# Designing a minibinder against an antibiotic biosynthesis monooxygenase

The target was antibiotic biosynthesis monooxygenase from Pseudaminobacter soli.

Target sequence: MQAQPDSRSVYRIDKFIVPPPARDEFMAKVLETHEWLWTMEGCLQNLVLEQVSGTGRYNVVTVVEWADAASLEKATAAMLHKRERDGFDPREMLARLGIVADLANYGTCAMTGHSPGP

Starting binder: SPERELSREELVRAVNEFFRENFNDDFEFDDDDYGDPGPEADRMRFYQRHGREMRRFFRRRFGPDAEPMFYEFMLFAYRKAKRSPRFEEFLR

Computed backbone of the complex, before any changes:
Amino acid sequence: MQAQPDSRSVYRIDKFIVPPPARDEFMAKVLETHEWLWTMEGCLQNLVLEQVSGTGRYNVVTVVEWADAASLEKATAAMLHKRERDGFDPREMLARLGIVADLANYGTCAMTGHSPGP
Amino acid sequence: SPERELSREELVRAVNEFFRENFNDDFEFDDDDYGDPGPEADRMRFYQRHGREMRRFFRRRFGPDAEPMFYEFMLFAYRKAKRSPRFEEFLR
């Protein structure tokens, strides 16, 4: 194995544009969800971040580092089952609160045999 | 291999070791069942500040078979931190 374990991590990064009136309800749900994510095997880091400066449009960002893709897949399935049992529809909440979301998973940038600039 | 269960006493000792190693804090915590866990926001601040170090310490101390007990370790660590006059320092 050529890389450190963290070079094989998968990062789930969710970015949100949260209107001020929506902040308290949205953050309460995010904190609940992310505390639950600490119970998931393979959750190596778990951050809920609010913008403190800069002109970027996303004012809330969450970052969860998963040890590998399998851990992320298990956590995703567990989250979907939990939401189904709870009757919670995150798309309904985002739409009702006027929140824009950008959800993606990221890996460490691969070296493909060419050097990045300069 | 089978998951490893940890006793309350093992968790308390490990939490004290973690604080000694990471904060030079020699105060011995003995968890009691009456502790108020406090607001979720405070727990999450503590976890996101120290979670990586706590997971690294926990894995080193107990190995991978104890992984299902990690969240309880974090909760015990948070309860120790919250009772300390250094609590705000631990959140920084």
């Amino acid at each position: 194995m050529q890389a450190q374990p963290d070079s094989r991590s998968v990062y789930r990064i969710d970015k949100f544009i949260v209107p001020p009136p929506a902040r308290d309800e949205f953050m309460a749900k995010v904190l609940e969800t992310h505390e639950w994510l600490w119970t998931m095997e393979g959750c190596l880091q778990n951050l809920v971040l609010e913008q403190v400066s800069g002109t970027g449009r996303y004012n809330v960002v969450t970052v969860v580092e998963w040890a590998d893709a399998a851990s992320l897949e298990k956590a995703t399935a567990a989250m979907l089952h939990k939401r189904e049992r709870d009757g919670f529809d995150p798309r309904e909440m985002l739409a009702r609160l006027g929140i824009v979301a950008d959800l993606a998973n990221y890996g460490t940038c691969a070296m493909t045999g060419h050097s990045p600039g300069p | 291999s089978p998951e490893r269960e940890l006793s309350r006493e093992e968790l308390v000792r490990a939490v004290n070791e973690f604080f000694r190693e990471n904060f030079n804090d020699d105060f011995e915590f003995d968890d009691d069942d009456y502790g108020d866990p406090g607001p979720e926001a405070d727990r999450m601040r503590f976890y996101q500040r120290h979670g990586r170090e706590m997971r690294r310490f926990f894995r080193r101390r107990f190995g991978p078979d104890a992984e299902p007990m990690f969240y309880e370790f974090m909760l015990f660590a948070y309860r120790k931190a919250k009772r300390s006059p250094r609590f705000e320092e631990f959140l920084r």

All structures here were computed rather than measured, so read every effect on binding as a prediction.

## The face opposite target Glu35 and Trp38

The first candidate changed binder Tyr47 to Lys and was predicted to destabilize the complex severely relative to the template (the best design so far, here the starting one). Tyr47, on the binder's second helix, had rested against target Glu35 and Trp38. With lysine, no reliable binding pose emerged, suggesting that a flexible, charged chain could not replace the ring beside tryptophan.

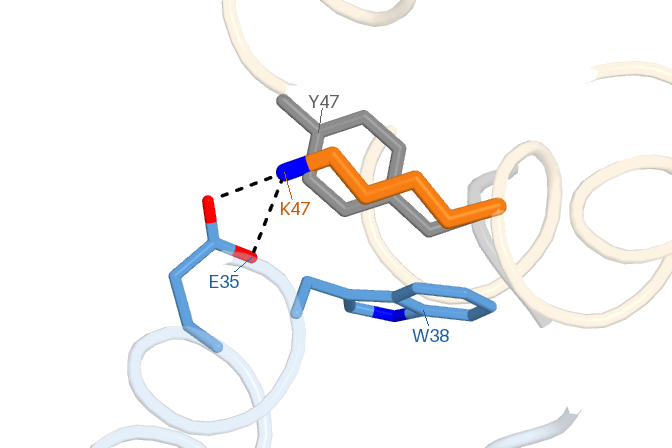
Binder Tyr47 to Lys near target Glu35 and Trp38, with the old side chain gray, the new one orange and target residues blue. Each close-up shows one of several predicted models, with close polar atoms joined by dashes; the text counts only contacts that most of the models share.

Combining Arg43 to Glu with Met74 to Glu was expected to reduce affinity sharply. Binder Arg43 had formed a salt bridge with target Glu35, while Met74, on the third helix, had leaned on target Trp38. The candidate could not be placed confidently. Charge repulsion at 43 and an acid against a largely nonpolar ring at 74 were both plausible causes.

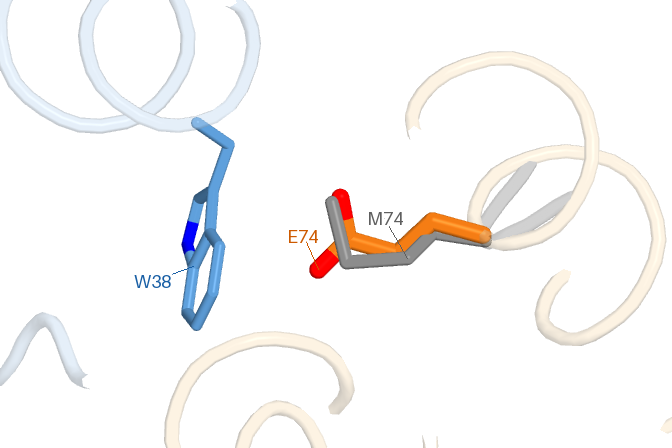
Binder Met74 to Glu, overlaid on the template's pose, with target Trp38.

With Arg43 to Ser and Gln48 to Arg, the modelled interaction got much weaker, leaving no dependable pose. Serine was presumably too short, and lacked the charge, to take over the pairing with target Glu35. Binder Gln48 had touched target Leu47 and hydrogen-bonded to the backbone of Val48, a strand contact that a longer arginine might not reproduce.

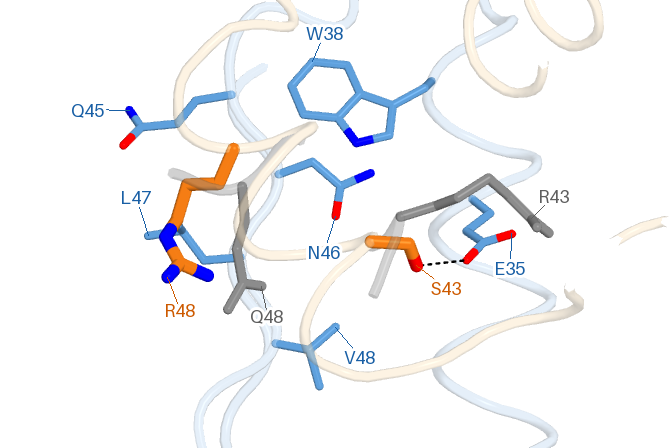
Binder Arg43 to Ser and Gln48 to Arg, with target Glu35, Trp38 and Gln45 through Val48.

## Binder position 44 and its neighbors

Met44 to Phe was predicted to stabilize the complex, and this candidate became the template. The methionine, on the second helix, had contacted target Leu31, His34 and Asn46. Phenylalanine kept those partners and also reached Glu35, Trp38 and Val48. Its broad, nonpolar ring apparently filled the space between the target's helix and strand more completely.

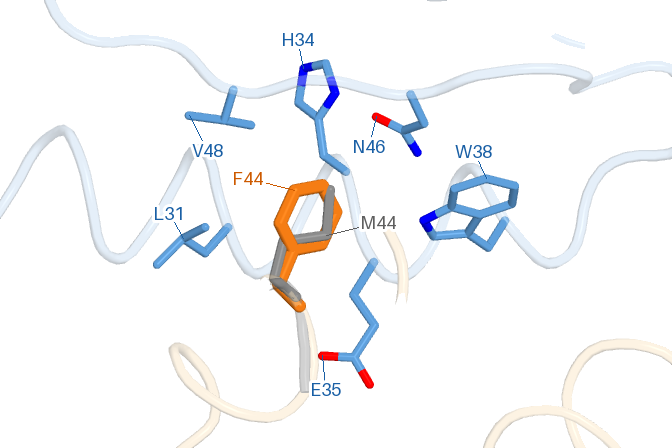
Binder Met44 to Phe among target Leu31, His34, Glu35, Trp38, Asn46 and Val48.

Next came Phe44 to Tyr with Met74 to Val, and the modelled interaction weakened greatly. No trustworthy pose remained to inspect. Tyrosine may have pushed a hydroxyl into the site without a hydrogen-bond partner, or valine may have fallen short of target Trp38. This candidate could not separate the two.

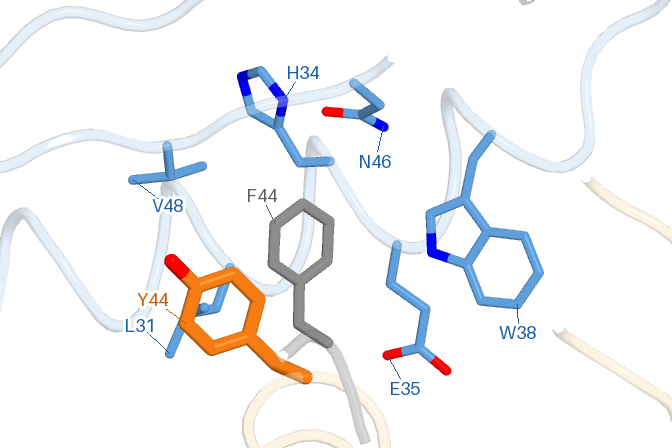
Binder Phe44 to Tyr, with target Leu31, His34, Glu35, Trp38, Asn46 and Val48.

Asn24 to Gly together with Glu40 to Arg was expected to enhance affinity, and both were carried forward. Binder Glu40, on the second helix, had sat near the like-charged target Glu35. Arginine formed a salt bridge there and lay against Leu31, Glu32 and Glu35. Trading repulsion for attraction was the likelier explanation, since binder loop position 24 had no lasting target contact either way, but neither substitution was tested alone.

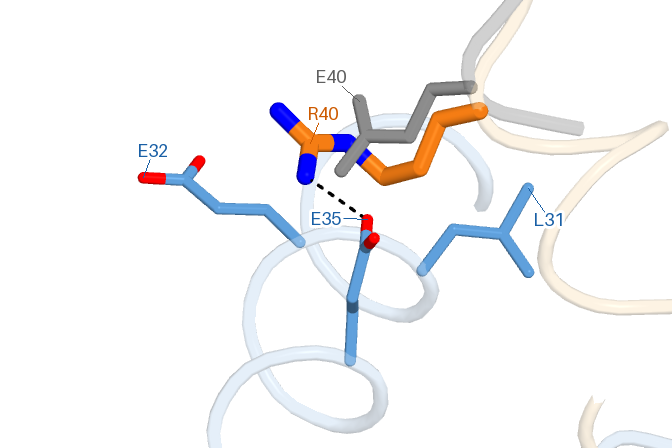
Binder Glu40 to Arg beside target Leu31, Glu32 and Glu35.

A large drop in predicted affinity followed Gln48 to Arg plus Tyr71 to Lys. Binder Tyr71, on the third helix, had hydrogen-bonded to target Glu35 and nestled against it and Thr39. Replacing it along with Gln48 removed two residues that combined packing with hydrogen bonding, which may explain why the binder found no convincing pose.

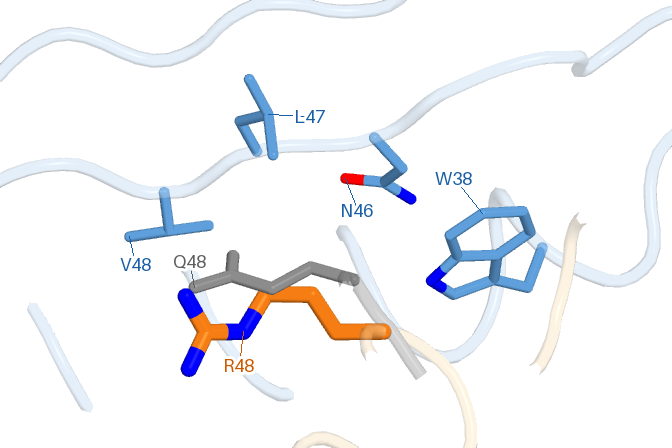
Binder Gln48 to Arg, with target Trp38, Asn46, Leu47 and Val48.

Phe44 to His with Glu67 to Arg was predicted to destabilize the complex strongly. Histidine still touched target Leu31, His34 and Val48 but lost Glu35, Trp38 and Asn46. On the binder's third helix, Arg67 kept the contact with target Glu41 and added a salt bridge. That favorable-looking pair pointed to the smaller, more polar ring at 44 as the probable cost, without proving it.

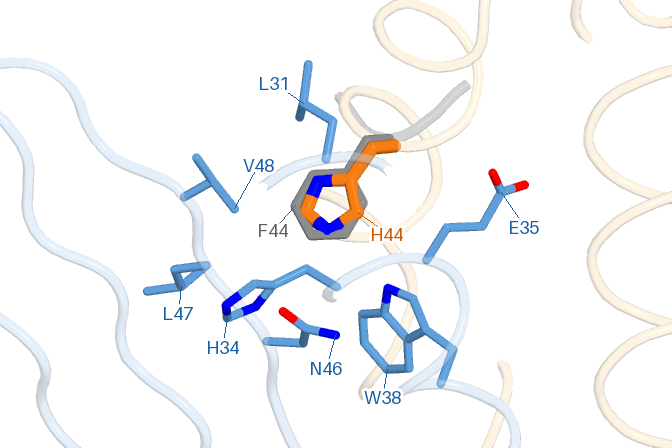
Binder Phe44 to His, with target Leu31, His34, Glu35, Trp38 and Asn46 through Val48.

The modelled interaction also became far weaker with Arg43 to Tyr and Phe44 to Tyr, and the pose was uncertain. A neutral tyrosine at 43 could not preserve the salt bridge to target Glu35, and the extra hydroxyl at 44 was again suspect. Either could have been responsible.

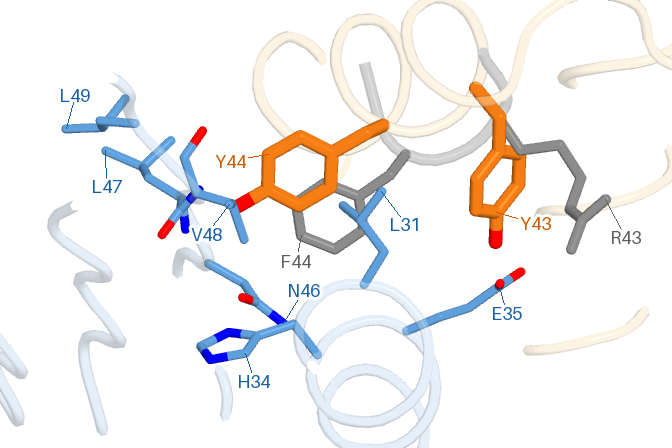
Binder Arg43 to Tyr and Phe44 to Tyr, overlaid on the template's pose, with target Leu31, His34, Glu35 and Asn46 through Leu49.

## The flanks at target Glu65 and Glu41

Arg52 to Leu was expected to reduce affinity. The arginine, on the binder's second helix, had formed a salt bridge with target Glu65. Leucine settled against target Gln45 instead, and binder Glu67 lost touch with target Glu41. The new packing seemingly did not repay those losses.

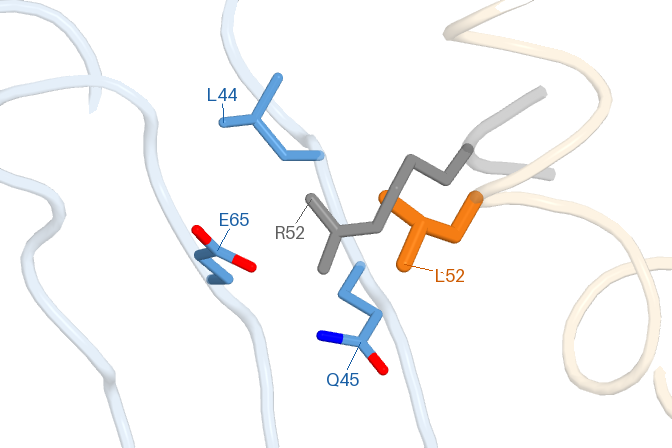
Binder Arg52 to Leu near target Leu44, Gln45 and Glu65.

Shortening Glu67 to Asp weakened the modelled interaction. Glutamate had packed against target Glu41 despite their shared charge, whereas aspartate merely left a negative charge nearby. Losing a methylene probably removed the useful contact while retaining the repulsion.

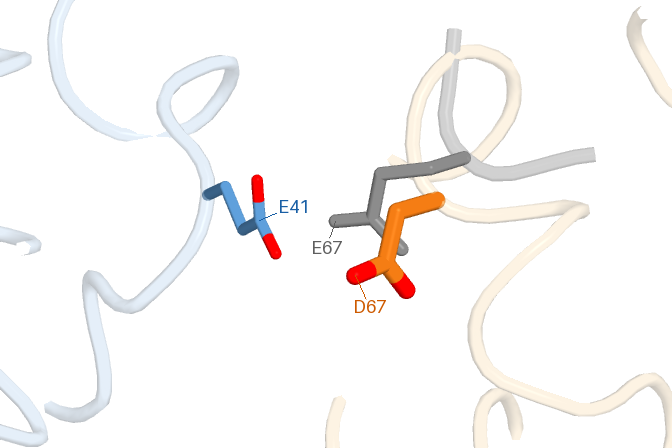
Binder Glu67 to Asp beside target Glu41.

## Target Trp38, its helix and the adjoining loop

On its own, Met74 to Val was predicted to destabilize the complex badly, with no credible pose. Short, branched valine probably lacked methionine's reach to target Trp38, and it also suits helices less well. This substitution could therefore have accounted for the earlier result in which it accompanied Phe44 to Tyr.

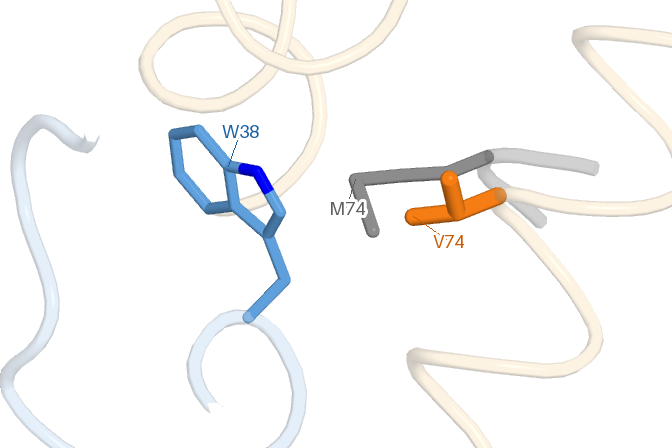
Binder Met74 to Val, with target Trp38.

For Arg55 to Tyr, predicted affinity fell steeply. From the binder's second helix, arginine had hydrogen-bonded to the backbone of target Trp38, Met40 and Cys43, where the target's helix ran into a loop. Tyrosine gave up those bonds and rested on target Leu44. Binder Glu67 gained a hydrogen bond to the backbone of target Gly42, while binder Arg40 lost its packing on target Glu35. The loop seemed to need a flexible hydrogen-bond donor more than a ring.

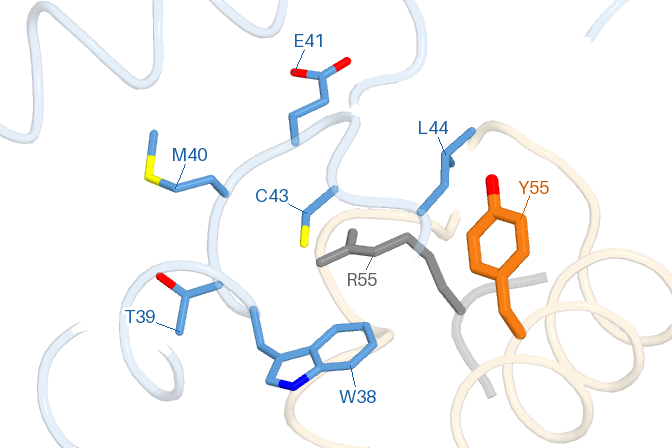
Binder Arg55 to Tyr, with target Trp38 through Glu41, Cys43 and Leu44.

Arg40 to Lys, paired with Arg59 to Ser, made the modelled interaction weaker. Lysine kept the positive charge but none of arginine's persistent contacts with target Leu31, Glu32 and Glu35. Binder Arg59 had only grazed target Glu41, and serine made no stable contact. Position 40 looked the more important, hinting that arginine's reach and flat guanidinium group mattered beyond charge.

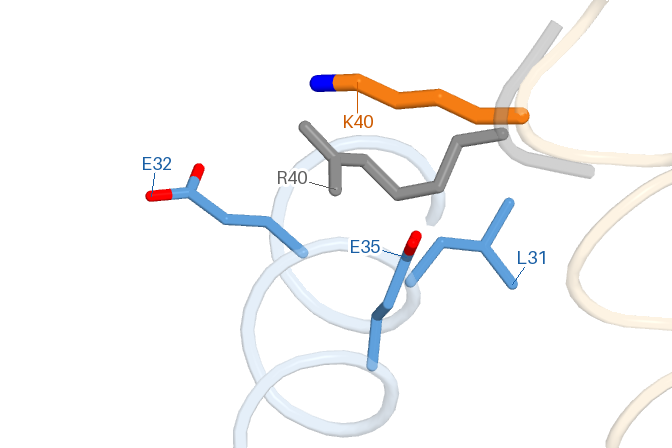
Binder Arg40 to Lys near target Leu31, Glu32 and Glu35.

Phe44 to Trp with Arg55 to Gln left predicted affinity essentially unchanged, so the template stayed. Tryptophan touched the same target residues as phenylalanine, and glutamine kept the backbone bonds to target Trp38 and Cys43, though not Met40.

Elsewhere, binder Arg52 left target Glu65 for Trp38 and Leu44, and binder Phe70 reached target Thr39. Binder Tyr47 and Glu67 lost their packing on target Trp38 and Glu41, respectively. Gains and losses may have cancelled, so neither substitution was necessarily neutral alone.

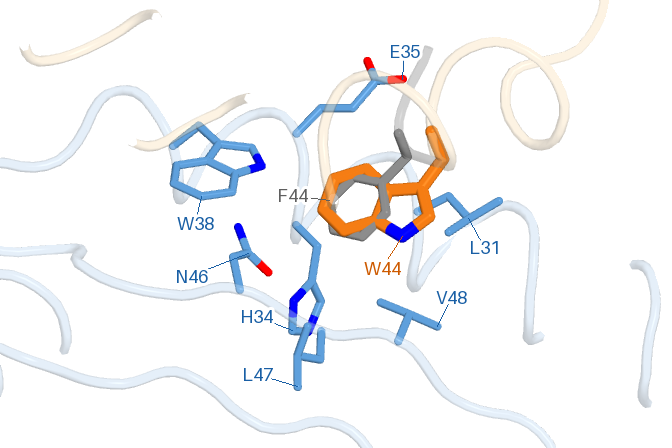
Binder Phe44 to Trp, with target Leu31, His34, Glu35, Trp38 and Asn46 through Val48.

Gln48 to Phe and Gly51 to Arg together were expected to reduce affinity drastically, and no pose could be assigned with confidence. Phenylalanine's side chain could not supply the hydrogen bond to the backbone of target Val48. Binder Gly51, on the second helix, had just brushed target Trp38, so arginine may have crowded that spot.

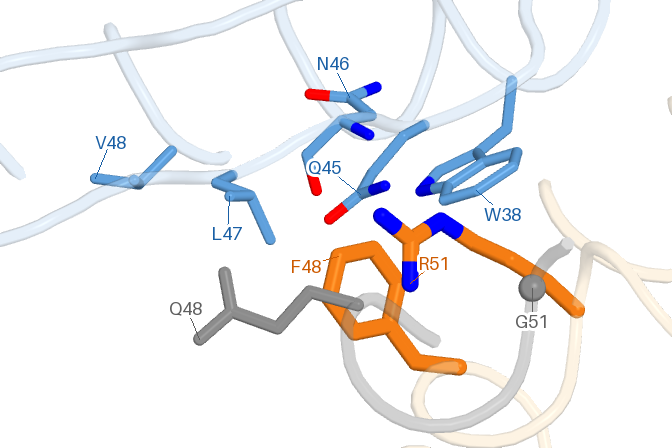
Binder Gln48 to Phe and Gly51 to Arg, overlaid on the template's pose, with target Trp38 and Gln45 through Val48.

With Tyr47 to Phe and Phe76 to Tyr, the modelled interaction got stronger, and both were kept. Binder Phe47 lay against target Glu35 and Trp38 as tyrosine had, suggesting that the hydroxyl was dispensable. Position 76, on the binder's third helix, had no regular target contact before or after. Packing on target Glu35 shifted from binder Arg40 to Arg43, but the contacts did not clearly explain the gain.

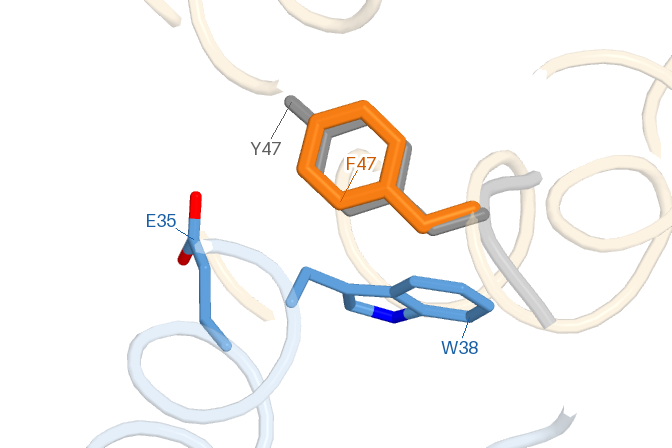
Binder Tyr47 to Phe against target Glu35 and Trp38.

## What this target wants from a binder

That last candidate was the best overall, with a confidently modelled interface and much higher predicted affinity than the start. It carried Asn24 to Gly, Glu40 to Arg, Met44 to Phe, Tyr47 to Phe and Phe76 to Tyr.

Final binder: SPERELSREELVRAVNEFFRENFGDDFEFDDDDYGDPGPRADRFRFFQRHGREMRRFFRRRFGPDAEPMFYEFMLYAYRKAKRSPRFEEFLR

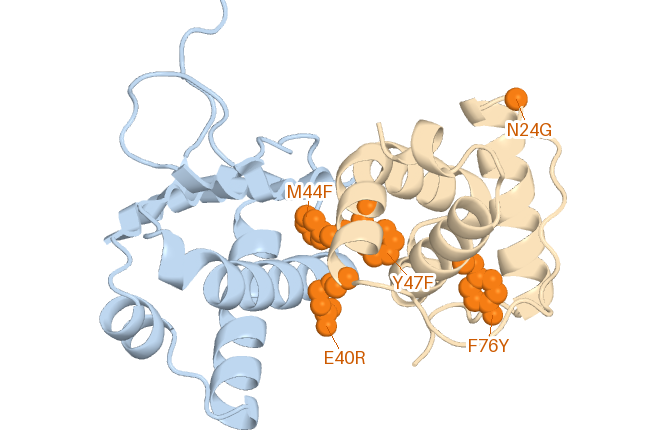
The whole final complex, with the target pale blue, the binder pale orange and side chains differing from the start as orange spheres.

The predictions favored a large, mostly nonpolar ring at binder position 44, between the target's helix and strand, with phenylalanine the best supported. Against target Trp38, they favored an aromatic ring at 47 and methionine at 74.

Around that core, the best model met target Glu35 with binder Arg40, Arg43 and Tyr71, and target Glu65 with Arg52. Binder Gln48 and Arg55 hydrogen-bonded to the target's backbone, while Glu67 had the length to pack on target Glu41.

Single substitutions argued against lysine at 47, leucine at 52, tyrosine at 55, aspartate at 67 and valine at 74. Less certainly, because the evidence came from pairs, the predictions disfavored histidine or tyrosine at 44, acids facing target Glu35, bulk at 51, and replacing binder Arg40, Arg43, Gln48 or Tyr71.